# Nanobody design against a bacterial DUF3788 domain-containing protein

Target, a bacterial DUF3788 domain-containing protein: MEDLLKEETYSFVSPRDKKFIIAFDAEMDRLGYTSNQTIGDGYCWGRKMIIYTKAGVKSKKSYARIYLRENNLILRMYFSSVDKQRQAIEQAPDYIQQAFTGDYGACKHCHNMKEDSSCSHRKSYTIHGKQYEFCDGFAFWFFSPDLARIPEYIKLFLAFYPEKRKK

Starting nanobody, numbered sequentially along the chain: QVQLAETGGGLVQPGGARTLSCAASESLSNINLMGWYRQAPGKPRELVAEIDTSDYTRYGDSLKGRFTISRDNAANTVNLQMNNLAPEDTALYYCNALLLRRRDPYDYWGQGTQVTVSS

Computed backbone of the complex, before any changes:
Amino acid sequence: MEDLLKEETYSFVSPRDKKFIIAFDAEMDRLGYTSNQTIGDGYCWGRKMIIYTKAGVKSKKSYARIYLRENNLILRMYFSSVDKQRQAIEQAPDYIQQAFTGDYGACKHCHNMKEDSSCSHRKSYTIHGKQYEFCDGFAFWFFSPDLARIPEYIKLFLAFYPEKRKK
Amino acid sequence: QVQLAETGGGLVQPGGARTLSCAASESLSNINLMGWYRQAPGKPRELVAEIDTSDYTRYGDSLKGRFTISRDNAANTVNLQMNNLAPEDTALYYCNALLLRRRDPYDYWGQGTQVTVSS
Repeated sequence: MEDLLKEETYSFVSPRDKKFIIAFDAEMDRLGYTSNQTIGDGYCWGRKMIIYTKAGVKSKKSYARIYLRENNLILRMYFSSVDKQRQAIEQAPDYIQQAFTGDYGACKHCHNMKEDSSCSHRKSYTIHGKQYEFCDGFAFWFFSPDLARIPEYIKLFLAFYPEKRKK
Repeated sequence: QVQLAETGGGLVQPGGARTLSCAASESLSNINLMGWYRQAPGKPRELVAEIDTSDYTRYGDSLKGRFTISRDNAANTVNLQMNNLAPEDTALYYCNALLLRRRDPYDYWGQGTQVTVSS
């Protein structure tokens, strides 16, 4: 990852944001999740994107993504069954909790006012006694991530995706 | 959709201080990240400071602790206190707001306010 980010194509990424990407990539790799050392098109979410998949399996399920933008990064992490991790979220720093308590509206493929009762992804969860509604298994958004936050991002990730005794 | 209005620019003597203010057309509680950026002629735009809804702040590396970003929810403004200004701080200063609408990120920019530091 470090050598890849030295390429001219990535000169729009600040040195500080490159340090975050390198450190986060190393932590995800240590946990068995790989970027395949590949940086792709970010489409409407950023100029470039890094996708994390589980290493050594056929599934291409996305567990996390980093969007590389001119001004900052966006980290997305994909979580399901949020209520099972309520205590971990409630005890986390505010920059973790706000990803679960923000009012970001319904997704563009799901409309609360014209609900199709067959949508299996719309779930509710509770944080500090308040109920929230979200598309289960979709991404939660972490804006402007930095090095100091990596331990808390990894702690949260491991709450949802525990390490097995032997990998 | 979000309108941003910067005030407080102008001519400043070296060593002087100035406060920039950015008024937003939406409640600051609905904006995920607000910040100040600057661009000097012939240089890329760079981060000066940013603040989120939890008052977590980040500063650009070149500021040497001279600048402070703060949020005023009652006035619905984000303010940049600039101290000990030098000619290198001469730039067009932009307010920026980042927020999600229907799970898509949107950036909104003000018109910018010029800060000129000269003897």

Every structure here, and every gain, loss or tie, comes from computation rather than measurement.

Design 1. The binder changes p.Asp52Glu/p.Leu98Phe/p.Arg102Lys/p.Arg103Met are expected to hurt. Glu52 keeps the salt bridge to target Arg149, and Phe98 adds contact with target Ile74. In CDR3, Lys102 settles against target His111 and Met103 against Cys107 and Phe138. However, binder Asp104 loses its hydrogen bond to target Trp45, and Pro105 leaves target Ile74 and Trp141, which may outweigh the new packing. The start remains the incumbent.

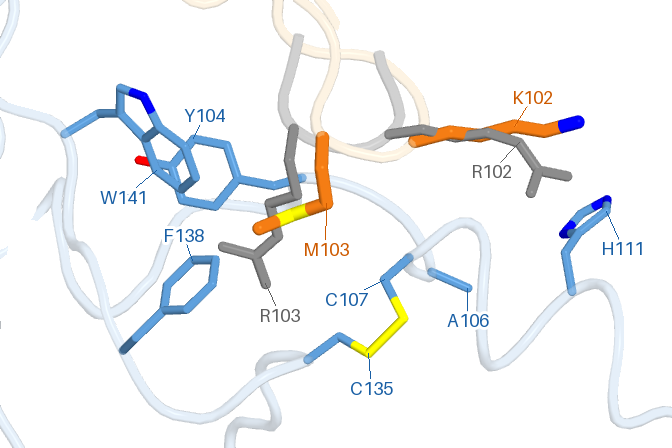
Changes p.Arg103Met/p.Arg102Lys near target Cys107, His111 and Phe138, with old side chains gray, new ones orange and target residues blue. Dashes in these pictures mark polar contacts in a single prediction; only those that persist from model to model count as bonds in the text.

Design 2. For p.Thr53Tyr/p.Tyr59Asn/p.Arg103Tyr/p.Pro105Ser, the expectation is that they hurt badly. The pose shifts, and CDR2 gives up hydrogen bonds from position 53 to target Gln98 and from the backbone of 59 to target Arg16. Ser105 hydrogen-bonds to target Cys44 but lacks proline's packing on Ile74 and Trp141, plausibly a poor trade on a hydrophobic patch.

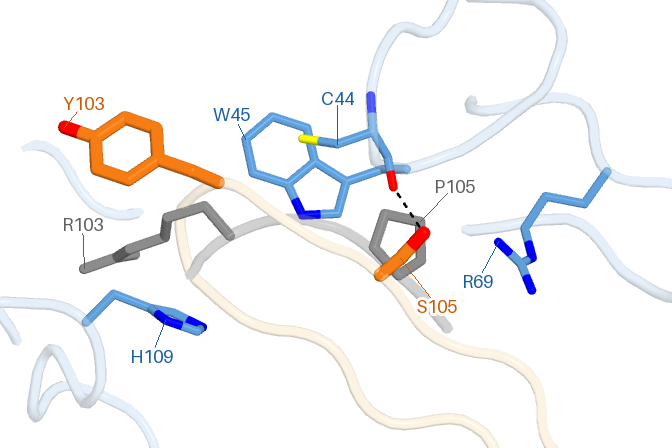
Changes p.Arg103Tyr/p.Pro105Ser near target Cys44 and Trp45, with the old binder laid onto the new pose.

Design 3. The set p.Asn32Gln/p.Arg58Lys/p.Arg103Gly is expected to help and becomes the incumbent. Gln32 in CDR1 still lies against target Phe143, and Lys58 in CDR2 retains arginine's contacts with target Arg16, Asp17 and Ser144. Where Arg103 only grazed the surface, Gly103 makes backbone hydrogen bonds with target Asp103, Tyr104 and Trp141. Glycine's flexibility may let CDR3 sit closer, though its contribution is not isolated.

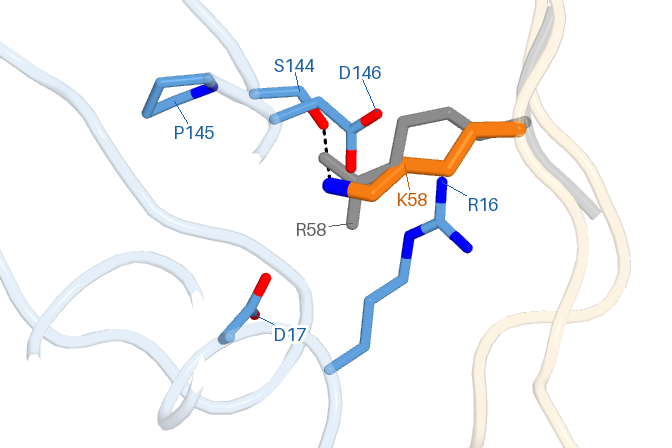
Change p.Arg58Lys beside target Arg16, Asp17 and Ser144.

Design 4. Alone, p.Ser54Thr is expected to make little difference, so design 3 stays. With its extra methyl group, this CDR2 residue touches target Tyr95 as well as Asp94. Binder Lys58 exchanges its salt bridge with target Asp17 for hydrogen bonds to the backbone of Ser144 and Pro145.

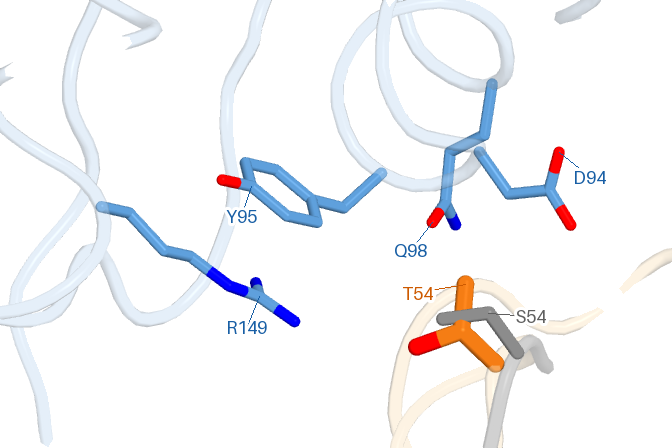
Change p.Ser54Thr beside target Asp94 and Tyr95.

Design 5. The charge reversal p.Asp104Lys is expected to help, giving a new incumbent. In CDR3, Asp104 rested on target Trp45 and formed a salt bridge with target Lys108, whereas lysine finds no lasting partner. Binder Lys58 gains contact with target Asp146 and loses its bridge to Asp17. These contacts do not explain the gain.

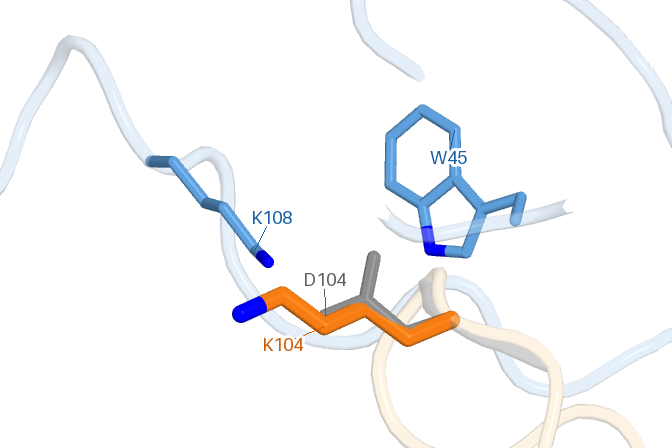
Change p.Asp104Lys near target Trp45 and Lys108.

Design 6. The change p.Asn30Arg is expected to be neutral and is not kept. Neither side chain at this CDR1 position makes sustained contact with the target, which probably explains why the added charge matters little.

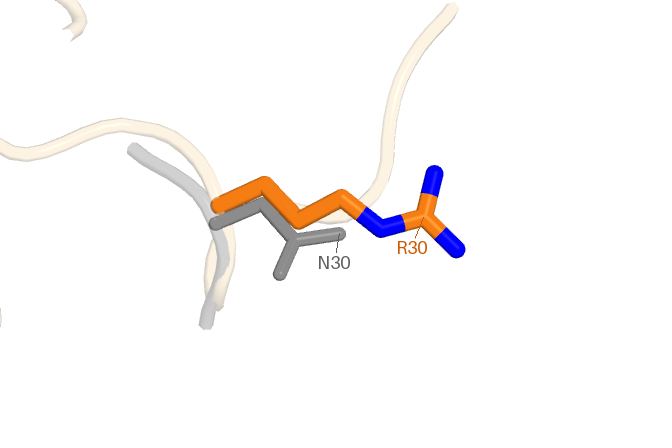
Change p.Asn30Arg, with no target residue near enough to draw.

Design 7. Together, p.Ser54Ala/p.Leu100His/p.Arg101Lys are expected to hurt considerably. Ala54 touches target Asp94, and Lys101 loses arginine's glancing contact with target Asp103. His100 still meets target Tyr104, Trp141 and Phe143 but no longer Gly102 or Asp103, and binder Arg102 loses its backbone hydrogen bonds to target Asp103. A polar imidazole may suit this aromatic cluster less well than leucine.

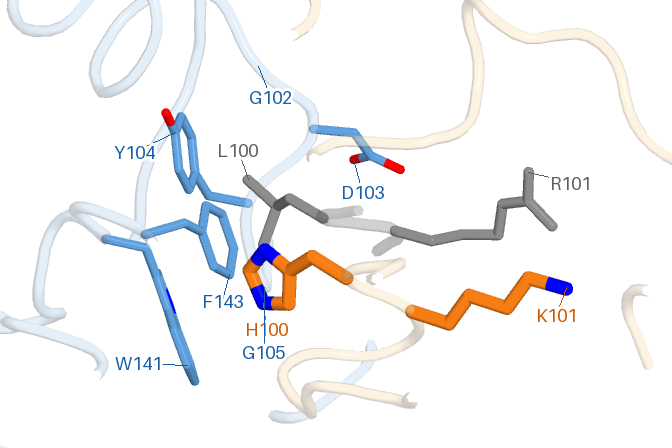
Changes p.Leu100His/p.Arg101Lys near target Asp103, Tyr104, Trp141 and Phe143.

Design 8. The combination p.Lys58Arg/p.Leu100Ile/p.Gly103Arg/p.Pro105Val is expected to hurt a great deal. In a shifted pose, Arg58 pairs with target Asp17 but loses Ser144 and Asp146. Ile100 and Val105 each touch fewer residues than before. Arg103 bridges to target Asp136, yet approaches the like-charged Arg76 and lacks glycine's backbone bonds to target Asp103, Tyr104 and Trp141. A displaced CDR3 may account for the loss.

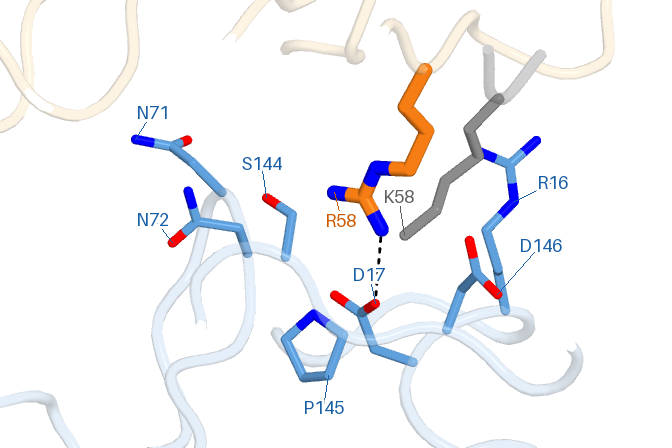
Change p.Lys58Arg near target Arg16, Asp17, Ser144 and Asp146.

Design 9. By itself, p.Lys58Asn is expected to hurt. Lysine lay against target Arg16 and Asp146 and hydrogen-bonded to Ser144, while asparagine makes only a hydrogen bond to Asp146. It removes a like-charge pairing with Arg16 but seems too short to span the site.

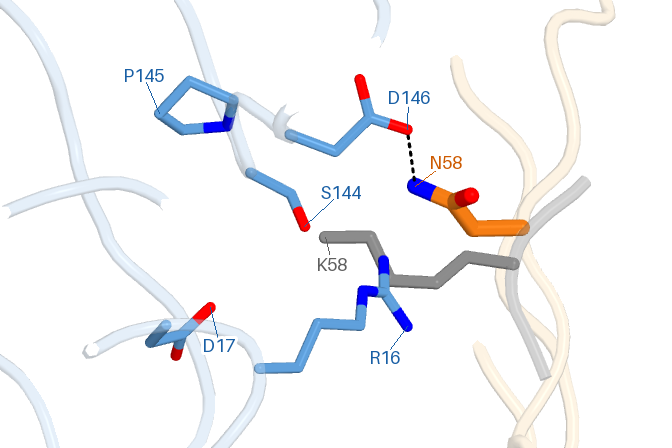
Change p.Lys58Asn near target Arg16, Ser144 and Asp146.

Design 10. Within CDR3, p.Leu100Pro/p.Arg102Lys/p.Asp107Phe are expected to hurt severely. No reliable pose emerges, so the new contacts are unknown. Proline could distort the loop where leucine met the target's aromatic cluster, and phenylalanine cannot reproduce the salt bridge from Asp107 to target Arg69.

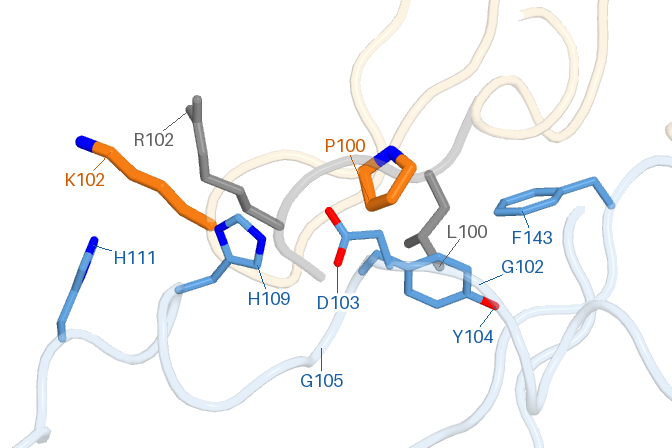
Changes p.Leu100Pro/p.Arg102Lys with target Asp103, Tyr104 and Phe143.

Design 11. The change p.Lys58Gln is expected to neither help nor hurt, leaving design 5 in place. Glutamine hydrogen-bonds to target Arg16 and the Ser144 backbone and keeps contact with Asp146, while binder Glu50 gains a salt bridge to Arg16. Alongside the asparagine result, this suggests that reach matters more here than positive charge.

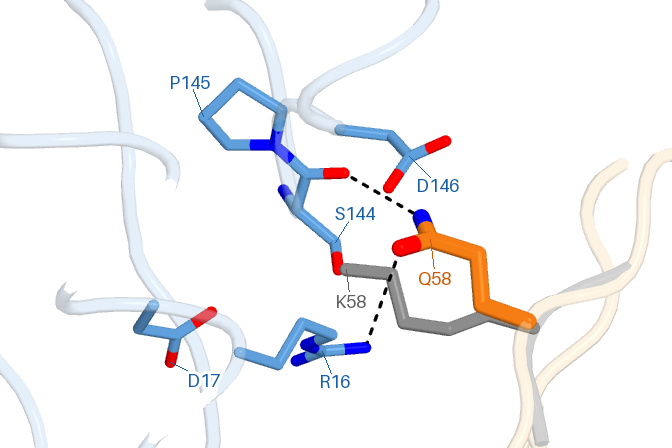
Change p.Lys58Gln beside target Arg16, Ser144 and Asp146.

Design 12. With p.Thr53Leu/p.Leu100Phe/p.Pro105Val, little net effect is expected, and the incumbent stands. Leu53 cannot make threonine's side-chain hydrogen bond to target Gln98, but binder Ser54 picks one up. Phe100 retains target Trp141 and Phe143, and Val105 retains Trp45 and Ile74. Both cover less of the target, but staying hydrophobic may preserve enough packing.

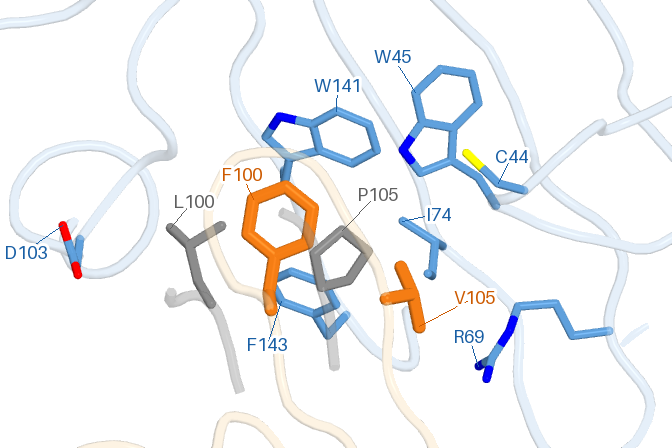
Changes p.Leu100Phe/p.Pro105Val against target Trp45, Ile74, Trp141 and Phe143.

Design 13. No appreciable effect is expected from p.Ser54Gly, which is set aside. Serine only brushed the target in the incumbent, and glycine makes a backbone hydrogen bond to target Asp94. As with threonine, the result suggests that this side chain contributes little.

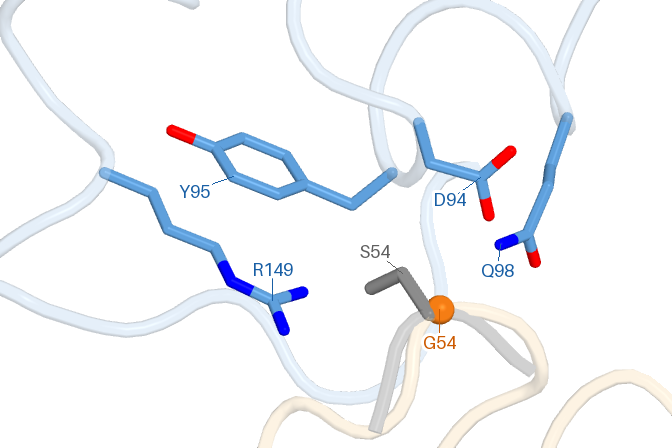
Change p.Ser54Gly near target Asp94, Tyr95 and Gln98.

Design 14. The changes p.Gln32Asn/p.Tyr56Phe/p.Leu98Val/p.Tyr106Val are expected to help, and this design becomes the incumbent. The restored Asn32 touches target Tyr104 as well as Phe143. Phe56 in CDR2 replaces tyrosine's hydrogen bond to target Asp146 with packing and stays against Arg149. Val98 keeps target Phe143, while position 106 remains out of contact. Binder Gly103, Lys104 and Pro105 gain target Trp45, Cys44 and Arg69, respectively, although Leu100 and Arg102 lose some contacts. CDR3 may be better seated, but no single change can be credited.

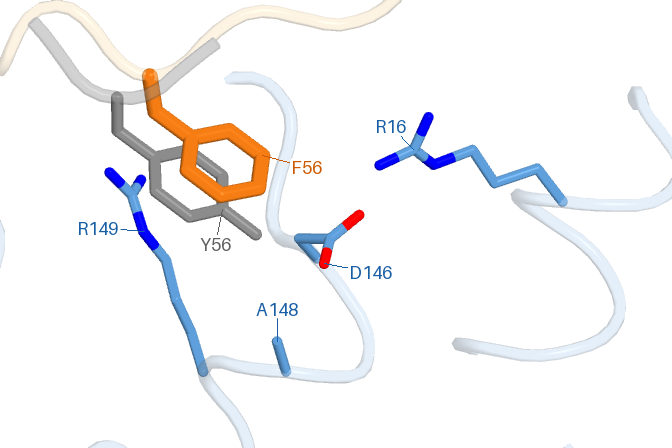
Change p.Tyr56Phe beside target Asp146 and Arg149.

Design 15. The set p.Asn32Thr/p.Thr53Leu/p.Pro105Asp is expected to hurt greatly, and the model cannot place the binder with confidence. Asn32 had touched target Tyr104 and Phe143, and Thr53 had hydrogen-bonded to Gln98. Leu53 was tolerated in design 12, so one suspect is the charge placed where proline met target Trp45 and Ile74.

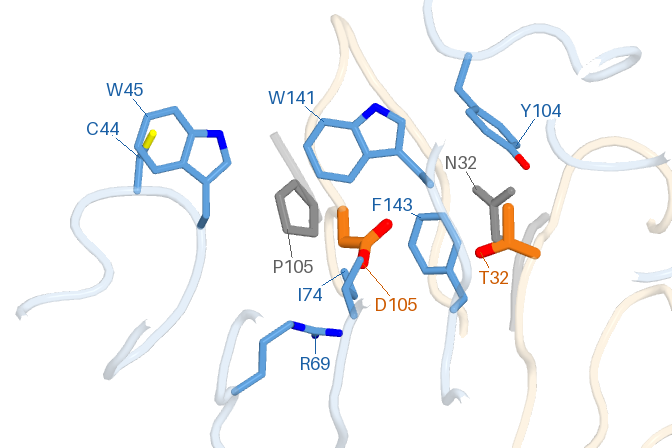
Changes p.Pro105Asp/p.Asn32Thr laid onto the earlier design's pose, near target Trp45, Ile74 and Phe143.

Design 16. The set p.Thr53Ala/p.Leu100Trp/p.Asp107Gln is expected to hurt heavily, again without a dependable pose. Alanine lacks the hydroxyl that bonded to target Gln98, tryptophan may crowd target Tyr104, Trp141 and Phe143, and glutamine cannot form the salt bridge with target Arg69. Their separate costs are unknown.

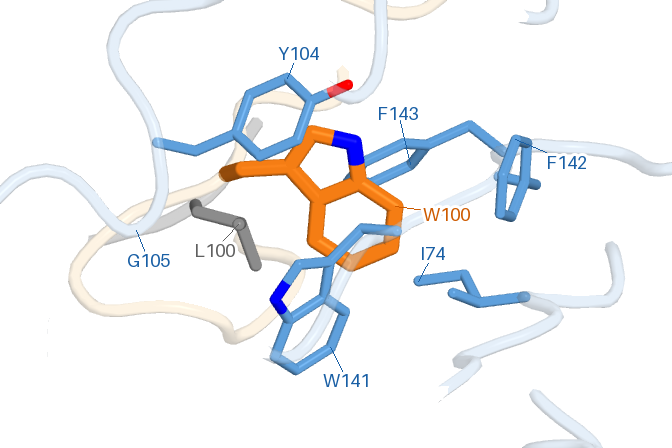
Change p.Leu100Trp laid onto the earlier design's pose, near target Tyr104, Trp141 and Phe143.

Design 14 is the best overall, with a confidently modelled interface and a large predicted improvement over the start. It carries p.Tyr56Phe/p.Arg58Lys/p.Leu98Val/p.Arg103Gly/p.Asp104Lys/p.Tyr106Val.

Final sequence: QVQLAETGGGLVQPGGARTLSCAASESLSNINLMGWYRQAPGKPRELVAEIDTSDFTKYGDSLKGRFTISRDNAANTVNLQMNNLAPEDTALYYCNAVLLRRGKPVDYWGQGTQVTVSS

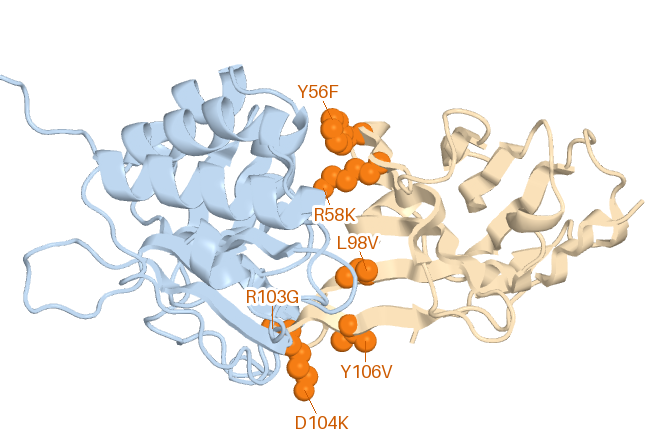
The whole final complex, with the target pale blue, the binder pale orange and side chains that differ from the start as orange spheres.

The predictions favor a CDR3 that lays moderately sized hydrophobic side chains on the target's aromatic surface: Val98 on Phe143, Leu100 on Tyr104, Trp141 and Phe143, and Pro105 on Trp45 and Ile74. They also favor a flexible glycine at binder position 103, lysine over aspartate at 104, and keeping Asp107 opposite target Arg69.

In CDR2, the favored arrangement is more polar, with Glu50 bonded to target Ser144, Asp52 paired with Arg149, and Thr53 and Ser54 bonded to Gln98, while Phe56 covers Asp146 and Arg149. Position 58 appears to need the reach of lysine or glutamine to span target Arg16, Ser144 and Asp146. Position 54 also accepts threonine or glycine.

The clearest thing to avoid is shortening binder position 58 to asparagine. The predictions also caution against histidine, isoleucine, proline or tryptophan at 100, serine or aspartate at 105, and removing the charge at 107, although each of these was tried only alongside other changes.